Substitutions in a nanobody against a YtxH domain-containing protein

Our target is a YtxH domain-containing protein from Verrucomicrobiales, possibly just one domain of it: MKVNPSGQQVDTMKNYTLTTILGASALALMITSCESPQEEVREEKVEMKADAMEDKADQVRKDAEKNADMKEEQADAVRDNTDNEGAADSIEDNADATRKQGEQKADQIEEQADEVRETE

Our starting binder is a nanobody of 122 residues: QVQLQESGGGLVQAGGSLRLSCAASGTISNINYMGWYRQAPGKERELVASIFSFGVTVYADSVKGRFTISRDNAKNTVYLQMNSLKPEDTAVYYCAVNLDPRLRNLLAPDYWGQGTQVTVSS

Predicted complex (target, then binder):
Amino acid sequence: MKVNPSGQQVDTMKNYTLTTILGASALALMITSCESPQEEVREEKVEMKADAMEDKADQVRKDAEKNADMKEEQADAVRDNTDNEGAADSIEDNADATRKQGEQKADQIEEQADEVRETE
Amino acid sequence: QVQLQESGGGLVQAGGSLRLSCAASGTISNINYMGWYRQAPGKERELVASIFSFGVTVYADSVKGRFTISRDNAKNTVYLQMNSLKPEDTAVYYCAVNLDPRLRNLLAPDYWGQGTQVTVSS
């Protein structure tokens, strides 16, 4: 299948349906494809920056989950080694807060990445 | 290696107060768990109070409301404020720490201090 990568087809094909004369259609295609090398480099740098921010957000989520899992293991140890259920519950509450804070920070970074794509 | 230096023990009358300190030193970057333990003559060592790097504390029932544990992470130092002391608090008090966050046996941290005597007279 030789669909230009939209489905119709490709994302690049979301343009208006235009009624165009043949020469105008060729000119419109040339205008669409006439980005300068400098503009292409800038767009690539913006996308690389946003992608790096999204990778950072994913790492923030992974780190938060790892830290929370370690705290849950410590809550189990407190239960197993002591009768202090309240302290174990407090550790689990702290683990839950760690997950929430990680998700909130990751969401914030992803919103910033979206802003980078929109404004830069 | 971690070295622990305890201070603040001594003799005090019942109802009095003492503050114990324990400074950890060595080639370490983070201490997950710091605790105070005590052992009276003829008794098994018991956990008195402990504190995790994220701030949650554990207290023995016998000291709740009277003892307060705290830590200064910048100095790798743990404190035990002991108020309303009773003769039954008489013991050697030990500081102990664990670097690994996965401490499975709270009675067996990796590093122990030499101990400081606390004696509470009636």

The site on the target takes in a helical stretch from Met70 to Asn81, a loop carrying Thr82 and Asn84, and another helical stretch from Ala87 to Asn94. Numbering runs sequentially along each chain, with no antibody scheme. Nothing here has been assayed; every structure and every effect on binding is a model's prediction.

At the outset, the binder's CDR2 loop lays Phe52, Phe54, Val56 and Val58 over a patch around the target's Val78 and Ile91, while CDR3 follows the first helix. Substitutions are always in the binder, and each variant is compared with the parent sequence, the best design so far.

We begin with threonine 57 to phenylalanine, which is flagged as a possible loss of affinity. Thr57 only grazes the target's Ala87, and the variant cannot be placed reliably. So slight a contact does not explain the loss.

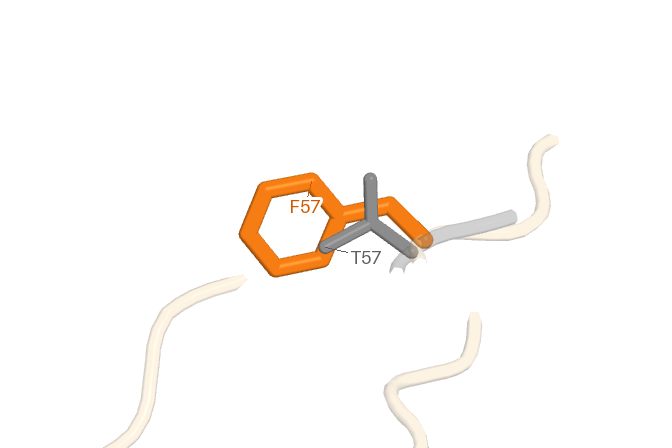
Threonine 57 to phenylalanine, with the old side chain gray and the new one orange; target residues, blue in these views, are too distant to appear. Throughout, dashed lines are the polar contacts of just the one model drawn; the text counts only contacts that most of the models share.

For asparagine 105 to glutamine, the predicted effect is unfavorable. Asn105 brushes the target's Asn81, whereas the longer glutamine keeps no lasting contact. The binder's Phe52, Val58 and Pro101 also lose contacts with Val78, Asn84 and Gln74, respectively, suggesting that the disturbance spreads.

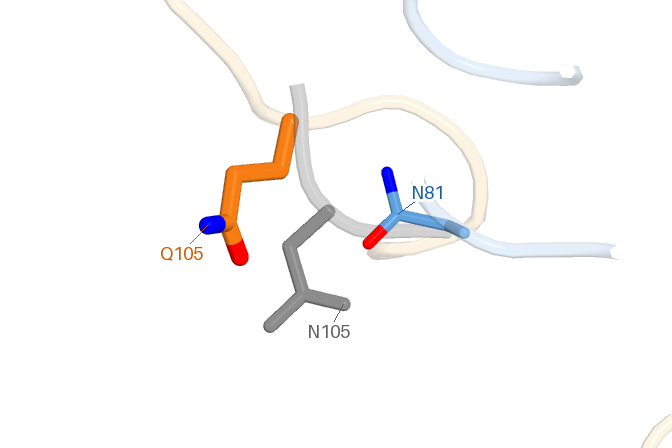
Asparagine 105 to glutamine, beside the target's Asn81.

With proline 109 to leucine, the prediction is a loss of affinity. Pro109 has no regular hold on the target, yet the variant's position becomes uncertain. Proline restricts the backbone, so it may help shape CDR3.

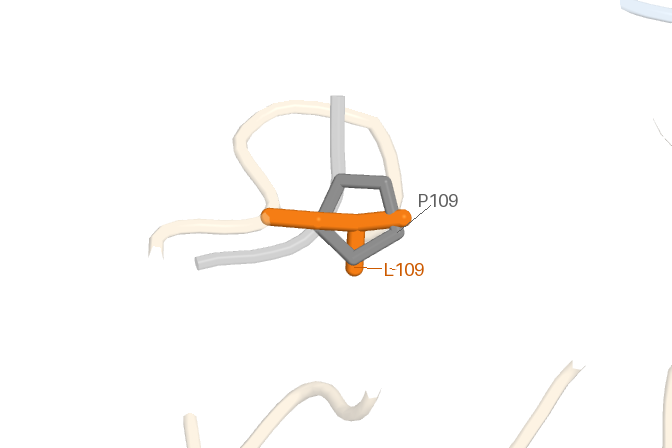
Proline 109 to leucine, overlaid on the parent's pose, with no target residue in range.

Following leucine 106 to methionine, modelled binding is about unchanged. Both residues rest against the target's Val78 and Asn81 and make a backbone hydrogen bond to Asn81, so a flexible hydrophobic replacement seems adequate. The binder's Val58 adds a contact with Thr82, but we keep the parent sequence.

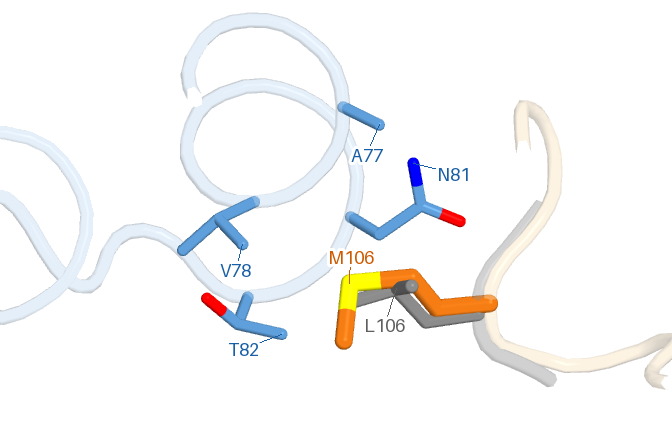
Leucine 106 to methionine, with the target's Ala77, Val78, Asn81 and Thr82.

The leucine 107 to asparagine variant is predicted to bind more tightly than the parent sequence. Either residue just skims the target's Asn81, but the binder's Arg104 gains a salt bridge to Glu73. The benefit may therefore be indirect, through how CDR3 sits. Asn107 is carried forward.

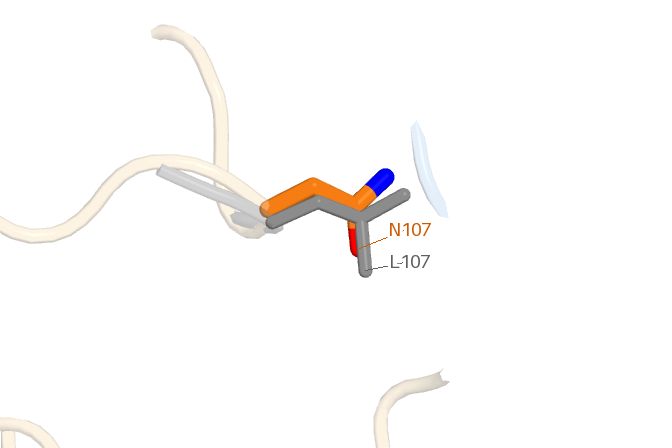
Leucine 107 to asparagine, with no target residue near enough to draw.

Think of phenylalanine 54 to asparagine as a large predicted downgrade. The ring lies against the target's Lys71, Ile91 and Asn94, and without it no dependable complex emerges. A small amide probably cannot cover Ile91 and the carbon chain of Lys71.

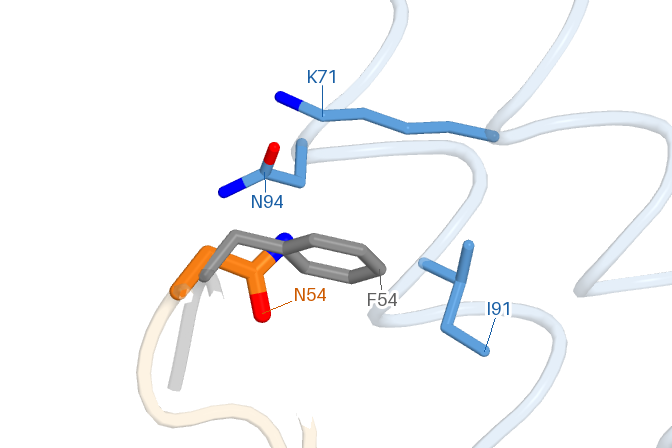
Phenylalanine 54 to asparagine, overlaid on the parent's pose, with the target's Lys71, Ile91 and Asn94.

Tyrosine 59 to phenylalanine comes up as probably neutral for affinity. The backbone hydrogen bond to the target's Asn84 fades to a light touch, and the binder's Arg104 loses its bridge to Glu73. Neither appears essential, and the parent sequence stays.

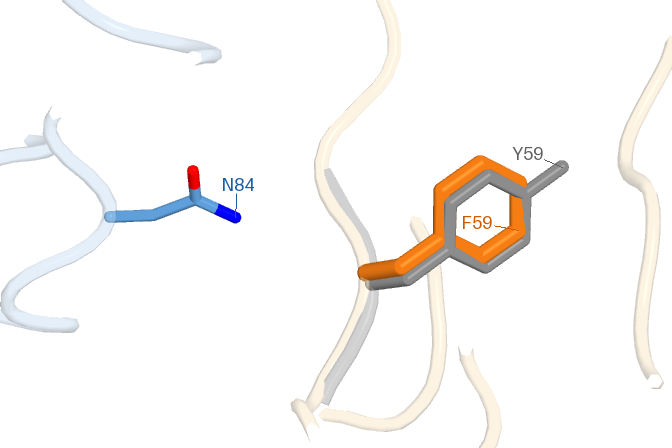
Tyrosine 59 to phenylalanine, beside the target's Asn84.

The computed effect of arginine 102 to lysine is unfavorable. Arg102 bridges to the target's Glu73 in the starting design, but in this parent it only brushes Met70, Glu73 and Gln74. Lysine keeps the charge and loses the touch on Met70, so arginine's reach or broader tip may matter.

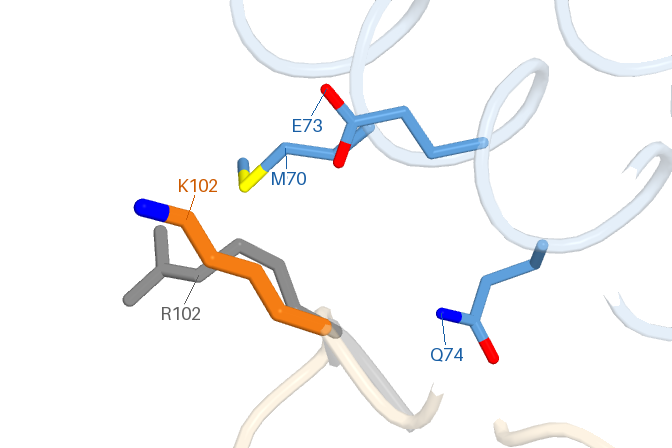
Arginine 102 to lysine, with the target's Met70, Glu73 and Gln74.

Next we combine leucine 103 to tyrosine, arginine 104 to tryptophan and asparagine 105 to glycine, and the prediction is a large loss of affinity. In the parent, Leu103's backbone bonds to the target's Gln74, Arg104 pairs with Glu73, and Asn105 grazes Asn81. The variant finds no convincing placement. Added bulk, lost charge or a looser backbone could each contribute.

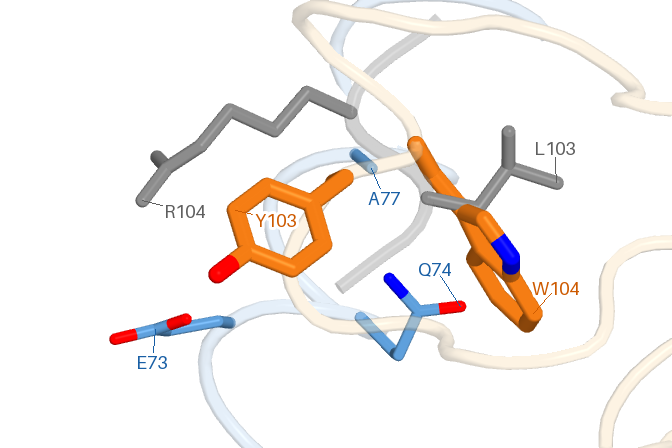
Arginine 104 to tryptophan and leucine 103 to tyrosine, overlaid on the parent's pose, with the target's Glu73, Gln74 and Ala77.

After tyrosine 59 to serine, the complex shows much the same modelled binding. The hydrogen bond to the target's Asn84 survives, as it can when the backbone makes it. The ring seems dispensable, though the parent sequence stands.

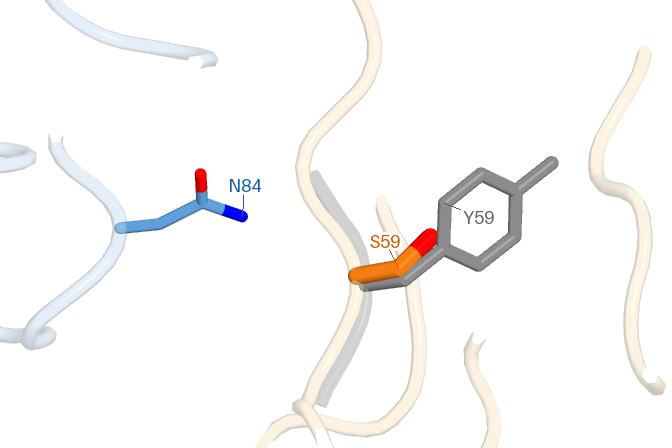
Tyrosine 59 to serine, beside the target's Asn84.

The phenylalanine 52 to leucine variant is expected to bind far less tightly than the parent sequence. Phe52 spans the target's Gln74, Val78 and Ile91, and with leucine the arrangement becomes doubtful. Hydrophobicity alone seems insufficient; the broad, flat ring probably fits between the helices.

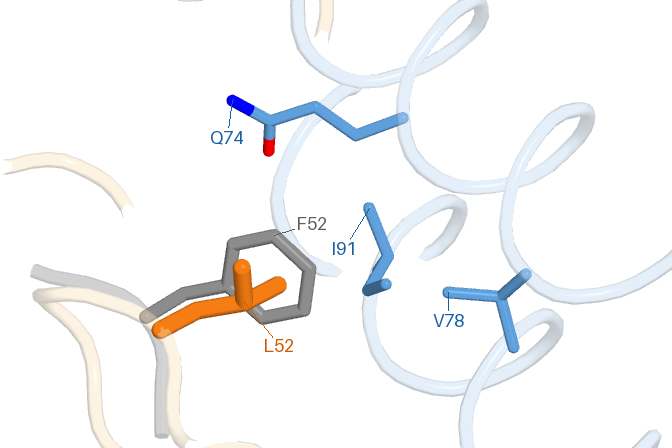
Phenylalanine 52 to leucine, with the target's Gln74, Val78 and Ile91.

Take valine 56 to tryptophan, tyrosine 59 to glutamine and leucine 103 to methionine together as a large predicted downgrade. Val56 nestles against the target's Ala87, Ser90 and Ile91, while the other two make backbone bonds to Asn84 and Gln74. No trustworthy complex remains. Crowding by tryptophan is plausible, but this variant cannot isolate it.

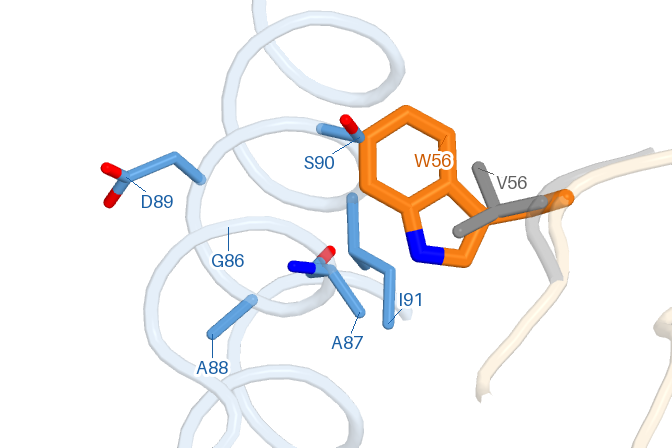
Valine 56 to tryptophan, overlaid on the parent's pose, with the target's Gly86 through Ile91.

Asparagine 105 to tyrosine is flagged as a possible large loss of affinity. The faint contact with the target's Asn81 gives way to an unsettled complex. Since glutamine also fares worse, this turn of CDR3 may rely on asparagine's size or backbone preferences.

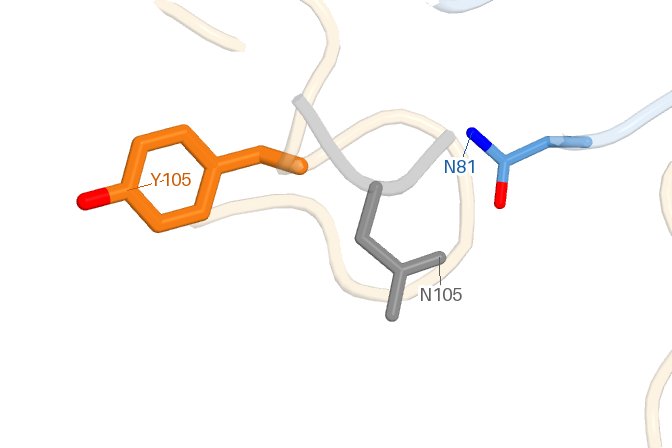
Asparagine 105 to tyrosine, beside the target's Asn81.

For phenylalanine 52 to arginine, the predicted effect is strongly unfavorable. The ring's contacts with the target's Gln74, Val78 and Ile91 go, and the binder has no clear position. Arginine brings charge to a greasy patch and, like leucine, lacks the aromatic ring.

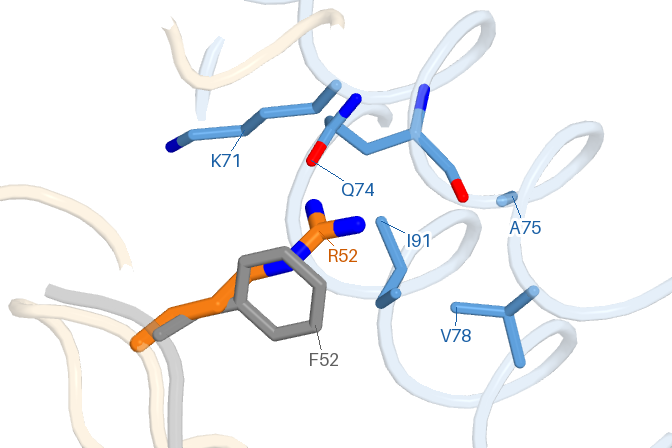
Phenylalanine 52 to arginine, overlaid on the parent's pose, with the target's Lys71, Gln74, Ala75, Val78 and Ile91.

With phenylalanine 54 to tyrosine, the prediction is a gain of affinity. The ring still covers the target's Lys71, Ile91 and Asn94, and now meets Gln74 and hydrogen bonds to it, presumably through the hydroxyl. The binder's Asn32 bonds to Gln74 too. These gains apparently outweigh losing the backbone bonds from Tyr59 and Leu103 and the salt bridge from Arg104. Tyr54 joins the parent sequence.

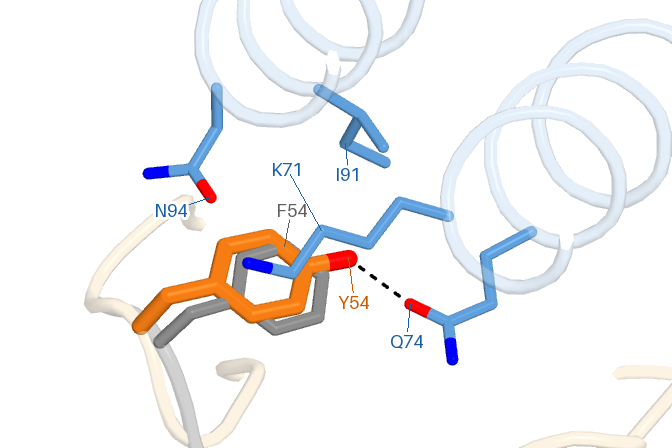
Phenylalanine 54 to tyrosine, with the target's Lys71, Gln74, Ile91 and Asn94.

Following tyrosine 54 to threonine, modelled binding is severely impaired. The ring's contacts and its bond to the target's Gln74 give way to an unreliable complex. As with asparagine, a short polar side chain seems unable to do a ring's work.

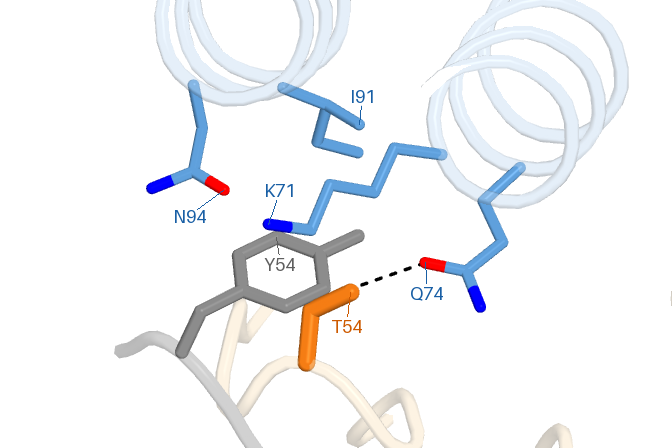
Tyrosine 54 to threonine, with the target's Lys71, Gln74, Ile91 and Asn94.

The variant combining asparagine 30 to serine, aspartate 100 to serine and asparagine 107 to phenylalanine is predicted to bind more tightly than the parent sequence. None of the old residues holds the target consistently, nor does either serine. Phe107 now leans on the target's Asn81, while Tyr54 loses its packing against Gln74. The new ring may help, as may removing a negative charge near an acidic target, but we cannot divide the credit. All three are carried forward.

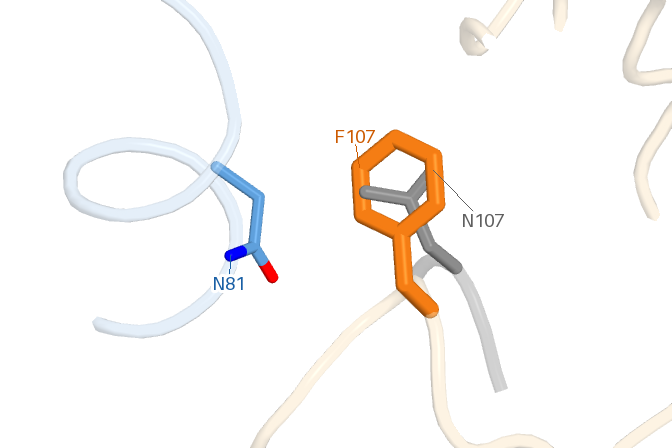
Asparagine 107 to phenylalanine, beside the target's Asn81.

Consider arginine 102 to leucine, asparagine 105 to glycine and leucine 106 to isoleucine, jointly a large predicted downgrade. Position 102 trades its salt bridge with the target's Glu73 for a graze of Met70, and position 105 loses its light touch on Ala77 and Asn81. Leu106 lies against Ala77, Val78 and Asn81, with a backbone bond to Asn81, whereas isoleucine merely skims Val78. The binder's Phe52 also lets go of Val78. The CDR3 grip seems to loosen broadly, with no single cause isolated.

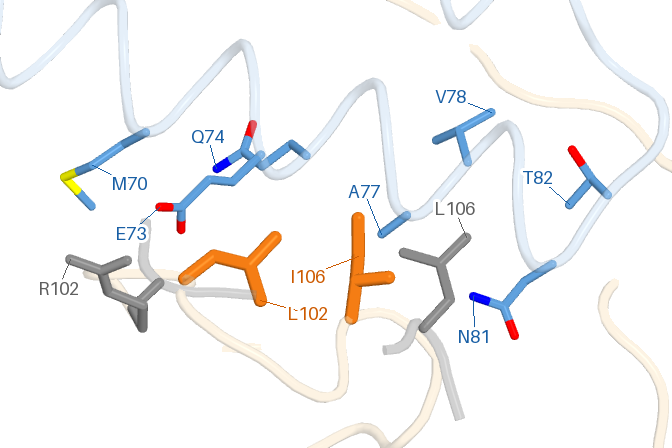
Leucine 106 to isoleucine and arginine 102 to leucine, with target residues including Met70, Glu73, Val78 and Asn81.

The best design overall carries Ser30, Tyr54, Ser100 and Phe107, and is predicted to bind far better than the start, with a confidently modelled interface: QVQLQESGGGLVQAGGSLRLSCAASGTISSINYMGWYRQAPGKERELVASIFSYGVTVYADSVKGRFTISRDNAKNTVYLQMNSLKPEDTAVYYCAVNLSPRLRNLFAPDYWGQGTQVTVSS

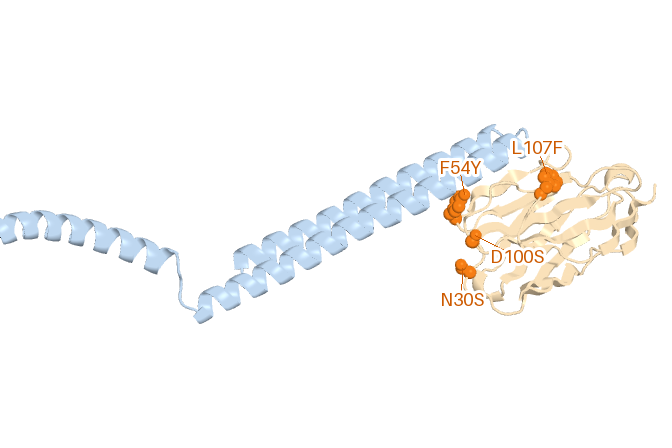
The final complex, with the target pale blue, the binder pale orange and the side chains that differ from the start as orange spheres.

So what does this target want? The predictions favor aromatic rings over its Ile91 patch: phenylalanine at binder position 52, and tyrosine at 54, where it also bonds to Gln74. Compact valines at 56 and 58 complete that surface, while position 59 contributes through its backbone and tolerates phenylalanine or serine.

Along the first helix, the favored binder keeps Pro101 against the target's Met70, arginines at 102 and 104 facing Glu73, and leucine or methionine at 106 over Val78 and Asn81. Phenylalanine at 107 adds contact with Asn81, though it is tested only alongside the two serines. The predictions argue against giving up either ring at 52 or 54, putting lysine at 102 or phenylalanine at 57, and replacing Asn105 or Pro109, which seem to matter despite little or no contact with the target.